The target was profilin from Brassica, and the binder was a nanobody.

Target sequence: MSWQSYVDDHLMCDVEGNHLTAAAILGQDGSVWAQSAAFPQLKTEEINGITKDFEEPGFLAPTGLFLGGAKYMVIQGEPGAVIRGKKGPGGVTIKKTTQALVIGIYEEPMTGGQCNLVVERLGDYLIESDL

Starting nanobody, the first reference: QVQLVESGGGLVQAGGSLRLSCTASGRTDSLNTTAWFRQAPGKERDRVSAIILDDDLTWYHDSVKGRFTISRDNAKNTVYLQMNSLKPEDTAVYYCAAREKSTGGRSRYYEYWGQGTQVTVSS

Structure prediction before any mutation:
């Protein structure tokens, strides 16, 4: 199984009739291990903000979370483990693992809860495998 | 309950290649991840590469990406580290390590370790 198959089969999969809009697995330096076709190209400062917020929880709250120039309001995540953001009826979940960032972007009808479930499930699997 | 044996270390000139092997015996069906670590004198032990045994997903440290390849042969219970374009800074004792499926999320915790094999890369 490849990293791309994890994006295609375990992130972009059906979740109660819904799908993520875009997904990726990145190295924590921002290198793309795999991504869906619609996943935005992230800027270096956007990656640095994400990693900084995992190191110092709350870093992004005053300024927002940016992915490909799109701004998300930071909502309650799990410090050092999960960053969550909202933009209108959609949002994003970012799960930190030992070596990676697992990212899912959703829009309605998918819910934030469904996005969290699919992203964090894969993230937990990678953490168990020390990745 | 699991024993790991490394082989394939030695002395090689810069730019050369070596292939390390890690053969597992015992109750290997409980294993989740096998990794290669290295430790140079006076330095901390670092993870060089890893492979998830259930699905062959691989990871590489940035210092070796593009030069090293981890792979395995399920029939022989063996994990390999092919090391190409070797540099003097790759000189270290290389260790094979494995973690159980039951270890959970504890980072860098590996229950089983080989004895190590010396790799020396000369200028």
């Amino acid at each position: 199984m490849s990293w791309q198959s994890y994006v295609d089969d375990h992130l972009m999969c059906d979740v109660e009739g819904n799908h993520l809009t875009a997904a990726a697995i990145l190295g924590q330096d921002g290198s793309v291990w795999a991504q869906s076709a619609a996943f935005p190209q992230l800027k270096t400062e956007e990656i640095n903000g994400i990693t900084k917020d995992f190191e110092e929880p709350g870093f992004l709250a005053p300024t927002g979370l940016f992915l490909g120039g799109a701004k998300y309001m930071v909502i309650q995540g799990e410090p050092g483990a999960v960053i969550r953001g909202k933009k209108g009826p959609g949002g994003v979940t970012i799960k930190k693992t030992t070596q990676a960032l697992v990212i899912g972007i959703y829009e309605e009808p998918m819910t934030g809860g469904q996005c969290n479930l699919v992203v964090e499930r894969l993230g937990d699997y990678l953490i168990e495998s020390d990745l | 309950q699991v024993q790991l044996v490394e082989s394939g270390g030695g002395l090689v000139q810069a730019g050369g290649s070596l292939r390390l092997s890690c053969t597992a015996s015992g109750r290997t069906d409980s294993l989740n991840t096998t990794a290669w670590f290295r430790q140079a004198p006076g330095k901390e032990r670092d993870r060089v590469s890893a492979i998830i045994l259930d699905d062959d997903l691989t990871w590489y440290h940035d210092s070796v990406k593009g030069r090293f390849t981890i792979s395995r042969d399920n029939a022989k219970n063996t994990v390999y580290l092919q090391m190409n374009s070797l540099k003097p800074e790759d000189t270290a004792v290389y260790y094979c390590a494995a973690r159980e499926k039951s270890t959970g999320g504890r980072s860098r915790y590996y229950e089983y370790w080989g004895q190590g094999t010396q790799v020396t890369v000369s200028s």

Every structure and every binding outcome described here was computed by a prediction model, not measured in a laboratory. Residues are numbered sequentially along each chain as shown.

## Mutant 1: R108G

R108 sat in CDR3 of the nanobody, where its backbone hydrogen-bonded to D130, near the C-terminal end of the target. The mutation removed the whole side chain.

The predicted binding outcome for R108G, with the starting nanobody as the point of comparison, was a gain. G108 kept the backbone hydrogen bond to D130. The arginine side chain had made no listed contact of its own, so it was probably dispensable here. R108G was carried forward into the reference.

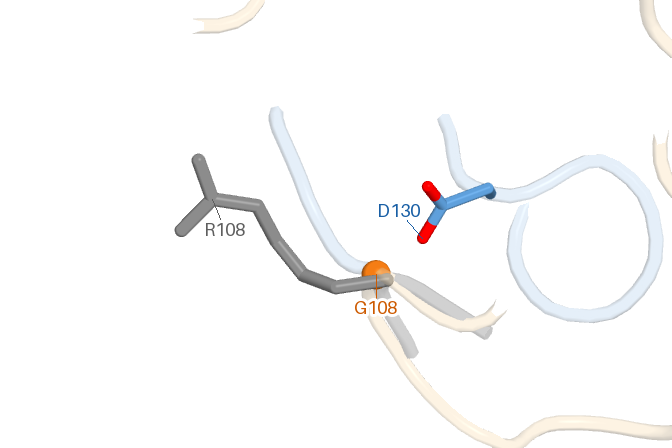
Close-up of R108G beside target residue D130, with the old side chain in gray, the new residue in orange and the target in blue. Dashes in these pictures mark polar contacts in a single prediction; the text counts only contacts that most of the models share.

## Mutant 2: G104Y + Y110D

Both positions lay in CDR3. G104 only grazed I127 and E128 of the target, while Y110 hydrogen-bonded to target D130 and rested against it.

Within the binder, the paired change was predicted to decrease affinity for the target by a large margin. Neither Y104 nor D110 held a steady target contact. R99 of the binder gained a salt bridge with D130, but this did not rescue the mutant. A likely factor is that D110 brought a negative charge towards the equally negative D130, although the pair leaves the share of each mutation open.

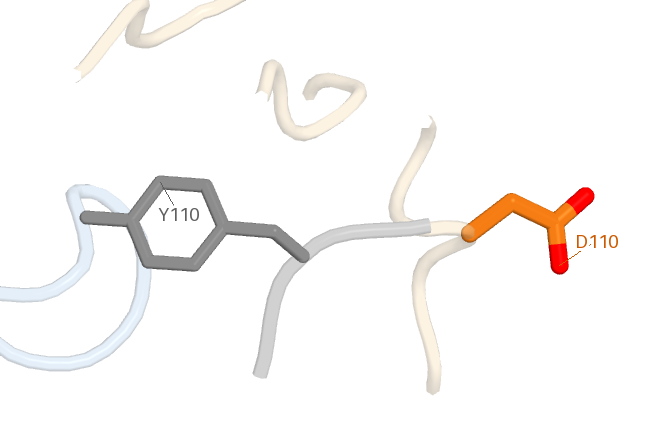
Close-up of Y110D, with the old binder laid onto the new pose and no target residue near enough to be drawn.

## Mutant 3: R106D + G108R

R106, in CDR3, skimmed the target's D130 without a firm contact. G108 held D130 through its backbone, and its mutation restored the original arginine.

The modelled complex was likely much looser than with the reference. D106 had no steady target contact, and R108 lay against target T98 instead of keeping the backbone bond to D130. Since R108 on its own had separated the first two references by a smaller step, R106D or the combination probably added to the loss; an acid facing D130 would be unfavorable.

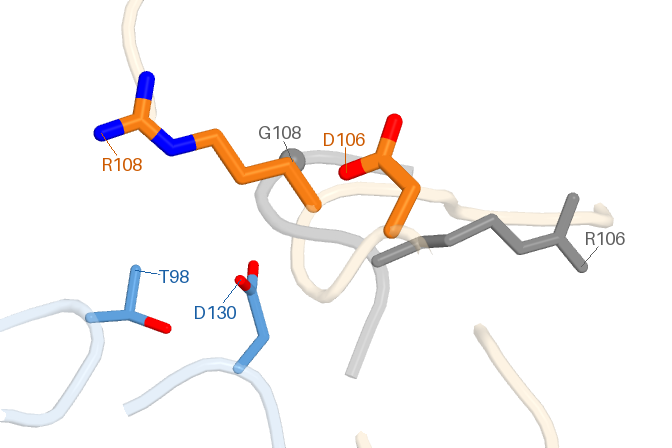
Close-up of R106D and G108R near target residues T98 and D130.

## Mutant 4: R99L + Y110R

R99, in CDR3, reached the backbone of target E128 with a side-chain hydrogen bond and also lay against D130. Y110 contacted D130 by hydrogen bond and by packing.

Carrying R99L + Y110R, the binder was predicted to bind the target far less readily. The model could not place either new side chain with confidence, so their contacts cannot be read. One inference is that uncharged L99 could not replace the polar contacts of R99, but the two mutations were not separated.

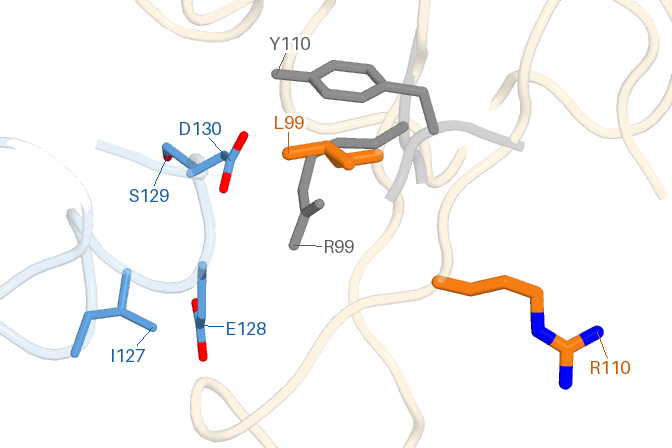
Close-up of R99L and Y110R near target residues I127, E128, S129 and D130.

## Mutant 5: R99K

This mutation tested R99 alone, exchanging one positively charged side chain for another. The arginine hydrogen-bonded to the backbone of target E128 and packed against D130.

The predicted binding outcome for R99K, set against the reference, was a loss. K99 still lay against D130, but its hydrogen bond to E128 was gone. Positive charge alone therefore seemed insufficient; arginine's larger, multiply hydrogen-bonding head group probably suited this site better.

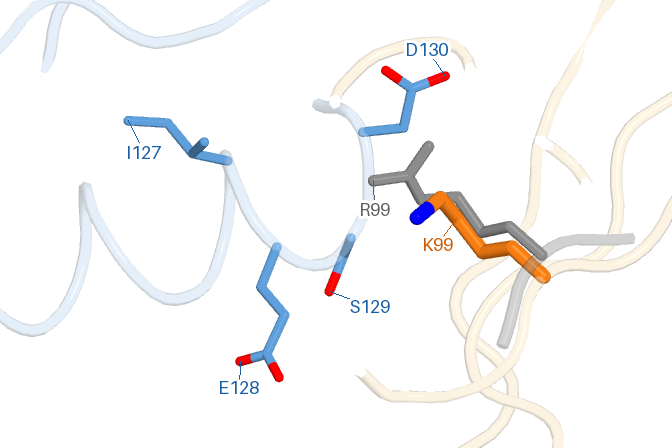
Close-up of R99K near target residues I127, E128, S129 and D130.

## Mutant 6: W59Y + R99L

W59, in CDR2, packed against W33, Q99 and L131 of the target and hydrogen-bonded to Q99. R99 held the E128 backbone and D130, as before.

Within the binder, this double change was predicted to decrease affinity for the target strongly. Y59 preserved all the listed contacts of W59. L99, by contrast, packed on target S129 and lost the contacts with E128 and D130. The contacts thus point more towards R99L than W59Y, though only as an inference.

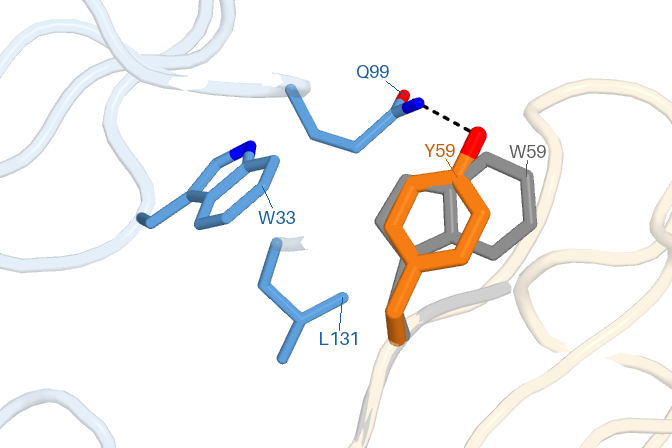
Close-up of W59Y near target residues W33, Q99 and L131.

## Mutant 7: R106K + Y110F

Here R106, which brushed D130 of the target, kept its positive charge as lysine. Y110, which hydrogen-bonded to D130 and packed on it, lost only its hydroxyl group.

The modelled complex was likely far looser than with the reference. K106 stayed about as close to D130 as R106 had been, whereas F110 merely skirted it. Elsewhere, D55 of the binder lost its backbone pairing with target M1. Phenylalanine cannot make the side-chain hydrogen bond that tyrosine made, which is a plausible contributor.

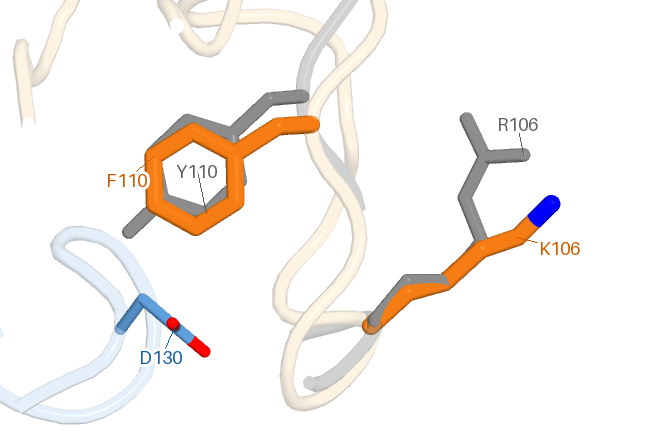
Close-up of R106K and Y110F near target residue D130.

## Mutant 8: L57K + G108V

L57, in CDR2, packed against S2, W3 and Y6 near the target's N-terminus. G108, in CDR3, kept its backbone hydrogen bond to D130.

With L57K + G108V in place, the binder was predicted to bind the target far less readily. Neither new residue was positioned reliably, so no replacement contacts can be claimed. A charged lysine probably fitted poorly where leucine had packed beside aromatic residues, but G108V may have contributed as well.

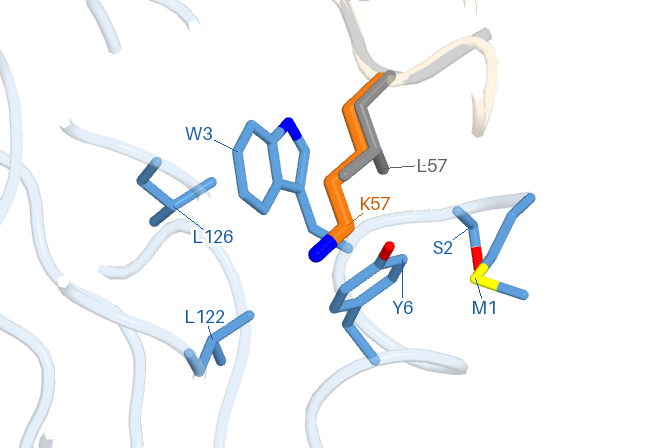
Close-up of L57K, laid onto the earlier design's pose, near target residues M1, S2, W3, Y6, L122 and L126.

## Mutant 9: R106V + G108D

R106 lay loosely beside target D130, and G108 bonded to that same residue through its backbone. The two mutations removed a positive charge and added a negative one.

The predicted binding outcome for R106V + G108D, relative to the reference, was a loss. V106 still touched D130 only lightly, and D108 kept the backbone hydrogen bond. However, D108 also placed its acid close to D130, and repulsion between the two negative charges is the likeliest reason visible in the contacts.

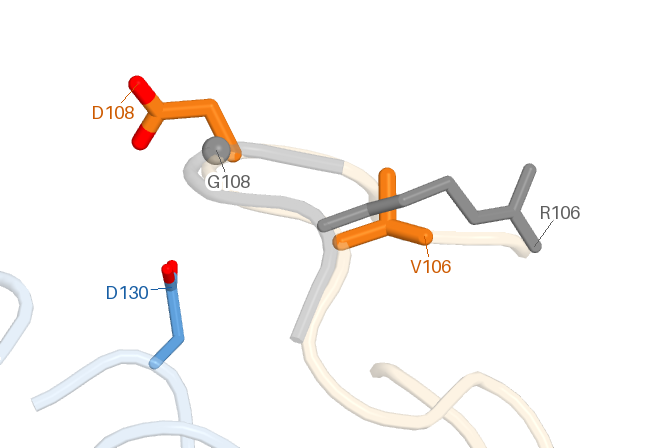
Close-up of R106V and G108D near target residue D130.

## Mutant 10: R99K + G104N

R99K returned, now joined by a mutation at G104, the CDR3 glycine that passed close to target I127 and E128. R99 itself still contacted E128 and D130.

Within the binder, the paired change was predicted to decrease affinity for the target by a wide margin. This time K99 retained both the hydrogen bond to the E128 backbone and the packing on D130, and S107 of the binder gained a hydrogen bond to D130. N104 had no steady contact. The listed contacts do not explain so large a loss.

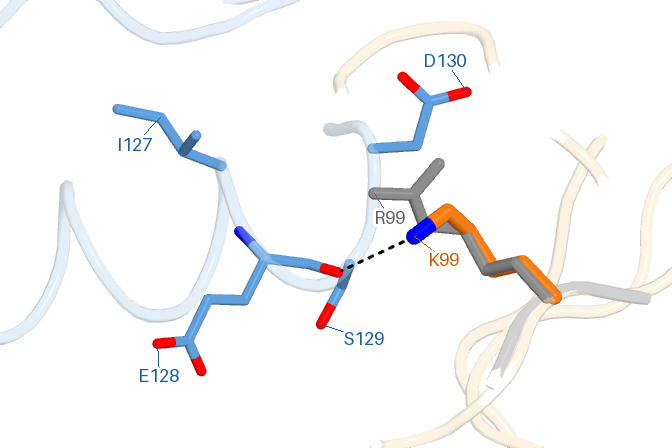
Close-up of R99K near target residues I127, E128, S129 and D130.

## Mutant 11: R99K + G108V

R99 contributed its hydrogen bond to the E128 backbone and its packing on target D130, while G108 contributed a backbone hydrogen bond to D130.

The modelled complex was likely much looser than with the reference. K99 kept the bond to E128 but no longer packed on D130. V108 made only slight contact with I127 and D130, without the backbone bond, even as R47 of the binder newly packed on D130. The weakened hold on D130 may explain part of the loss.

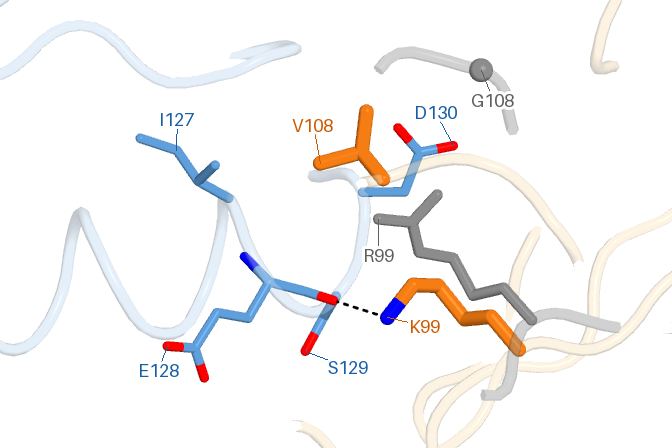
Close-up of R99K and G108V near target residues I127, E128, S129 and D130.

## Mutant 12: G105Q

G105, at the tip region of CDR3, came only marginally near I127 of the target. Glutamine added a longer, polar side chain.

Bearing G105Q, the binder was predicted to bind the target about as before. Q105 hydrogen-bonded to target D124 and packed on I127, while D55 lost its backbone pairing with M1. The new contacts may have been offset by that loss. The reference stayed unchanged.

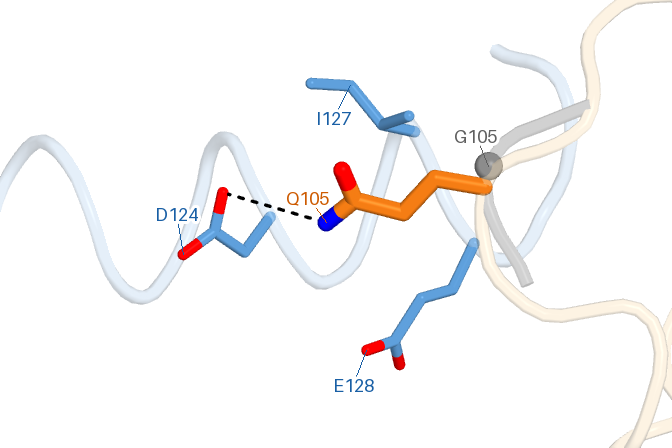
Close-up of G105Q near target residues D124, I127 and E128.

## Mutant 13: N32R + G105R

N32, in CDR1, hydrogen-bonded to and packed on target S129. G105 again had only a marginal contact with I127. Both became arginine.

The predicted binding outcome for N32R + G105R, compared with the reference, was a gain. R32 packed on Y125 and S129 and formed a salt bridge with E128, whereas R105 had no steady target contact. The attraction between R32 and E128 is a reasonable explanation, although G105R was not tested alone. Both mutations joined the reference.

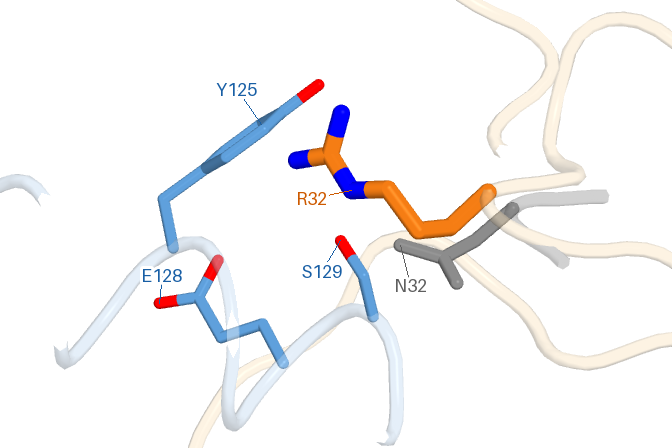
Close-up of N32R near target residues Y125, E128 and S129.

## Mutant 14: D56E

D56, in CDR2, had no more than a glancing contact with target M1. Glutamate lengthened the side chain and kept its negative charge.

Within the binder, D56E was predicted to leave affinity for the target essentially unaltered. E56 remained at the margin beside M1. Small gains appeared nearby, including a hydrogen bond from D55 to Y125, without a clear benefit. The side chain probably matters little here, and D56 was retained.

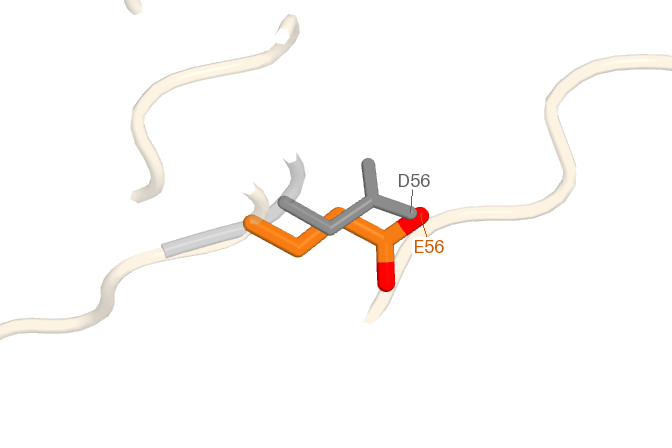
Close-up of D56E, with no target residue near enough to be drawn.

## Mutant 15: L57V + S107P

L57 packed on S2, W3 and Y6 of the target. S107, in CDR3, hydrogen-bonded to target D130.

The modelled complex was likely tighter than with the reference. V57 kept all three packing partners and added M1, while P107 gave up the hydrogen bond and only lightly met T98 and D130. The smaller hydrophobic side chain probably still suited the N-terminal patch, but the pair does not show which mutation helped. Both were carried forward.

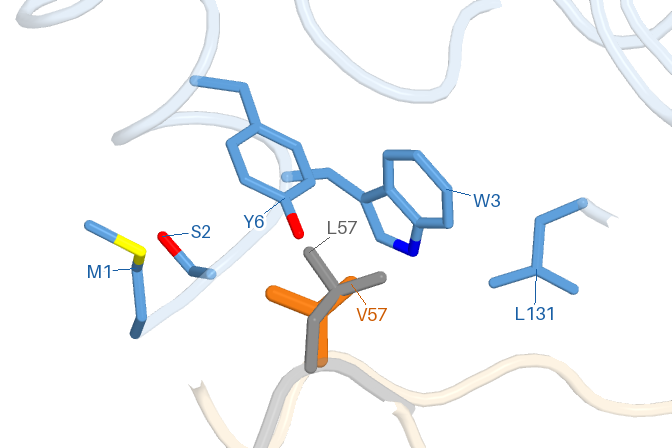
Close-up of L57V near target residues M1, S2, W3, Y6 and L131.

## Mutant 16: R32L + W59L

R32 packed on Y125, E128 and S129 and formed a salt bridge with E128. W59 packed on W33, Q99 and L131 and hydrogen-bonded to Q99.

With R32L + W59L, the binder was predicted to bind the target less readily. L32 still packed on E128 and S129, and L59 kept its three packing partners, but the salt bridge and the hydrogen bond to Q99 disappeared. Leucine cannot supply either polar interaction, which probably contributed.

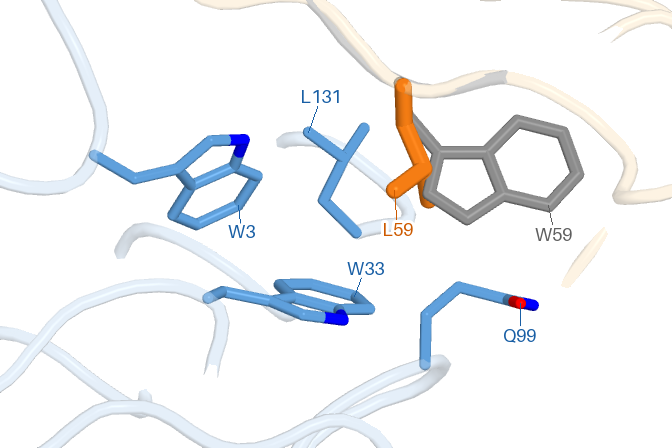
Close-up of W59L near target residues W3, W33, Q99 and L131.

## Mutant 17: T33Y + K101R

T33, in CDR1, hydrogen-bonded through its side chain to the backbone of target S129. K101, in CDR3, ran close to E128 without a firm contact.

The predicted binding outcome for T33Y + K101R, measured against the reference, was a large loss. Y33 kept the bond and packed on S129, D130 and L131, but R101 had no steady contact. Meanwhile, R32 lost Y125, W59 lost its bond to Q99, and R99 lost one to the I127 backbone. The bulkier Y33 may have disturbed its neighbors.

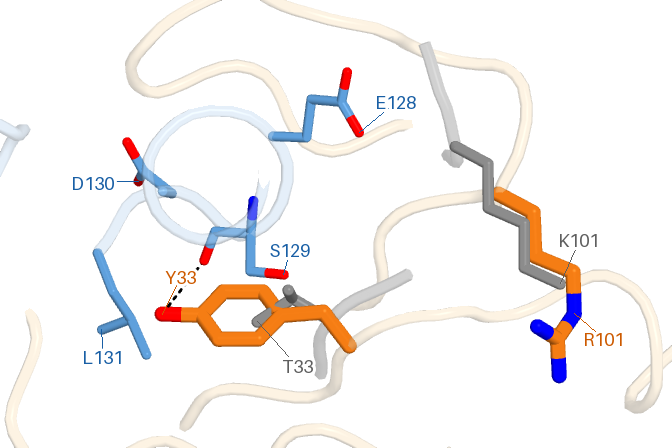
Close-up of T33Y and K101R near target residues E128, S129, D130 and L131.

## Mutant 18: T58F

T58, in CDR2, hydrogen-bonded to target W3 through its backbone. Phenylalanine replaced a small polar side chain with a large aromatic one.

Within the binder, T58F was predicted not to change affinity for the target appreciably. F58 kept the backbone bond, and V57 lost its packing on M1. Because the main contact did not depend on the side chain, the small effect is understandable. T58 stayed.

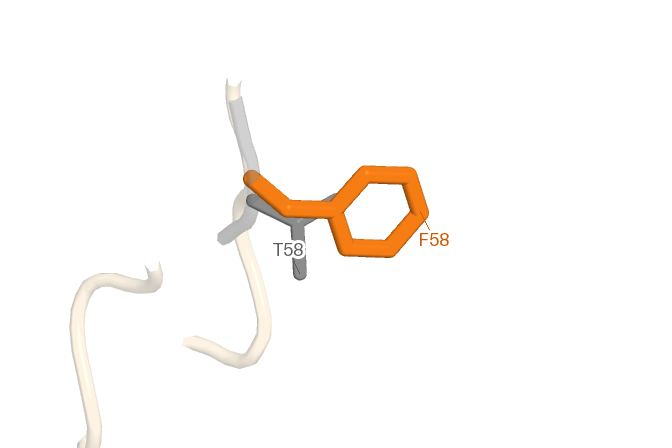
Close-up of T58F, with no target residue near enough to be drawn.

## The final reference

The best design combined N32R, L57V, G105R, S107P and R108G, and was predicted to bind far better than the starting nanobody.

Final nanobody: QVQLVESGGGLVQAGGSLRLSCTASGRTDSLRTTAWFRQAPGKERDRVSAIILDDDVTWYHDSVKGRFTISRDNAKNTVYLQMNSLKPEDTAVYYCAAREKSTGRRPGYYEYWGQGTQVTVSS

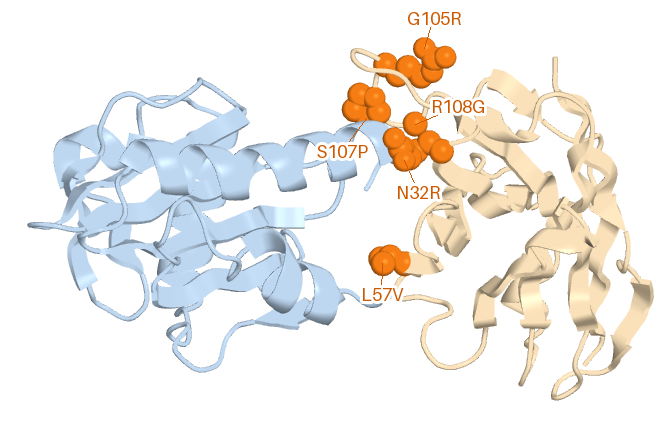
The whole final complex, with the target in pale blue, the binder in pale orange and the side chains that differ from the start as orange spheres.

## What this target wants from a binder

The predictions favor a binder that grips the target's C-terminal stretch, E128 to L131, while also packing against its N-terminal residues. At position 99, arginine was preferred: lysine lost ground even alone, and leucine appeared only in losing pairs. Tyrosine at 110 both bonded to and packed on D130; aspartate, arginine and phenylalanine all accompanied large losses, though always beside another mutation.

Position 32 favors a positive charge that can meet E128, with the caveat that its gain came in a pair. Position 57 favors a modest hydrophobic side chain against S2, W3 and Y6, not lysine. An aromatic residue at 59 can pack on W33 and L131 and bond to Q99; leucine could not make that bond. Threonine at 33 looks safer than tyrosine, again from a paired test.

Glycine is favored at 108, where the backbone does the work, and probably at 104. Positions 56 and 58 tolerated their single changes, as did 105 when glutamine was tried. R47 and D55, never mutated, supplied a salt bridge to D130 and hydrogen bonds to Y6 and Y125, so keeping them is prudent. Above all, the predictions advise against new acids near D130 and against judging a mutation by its contact list alone.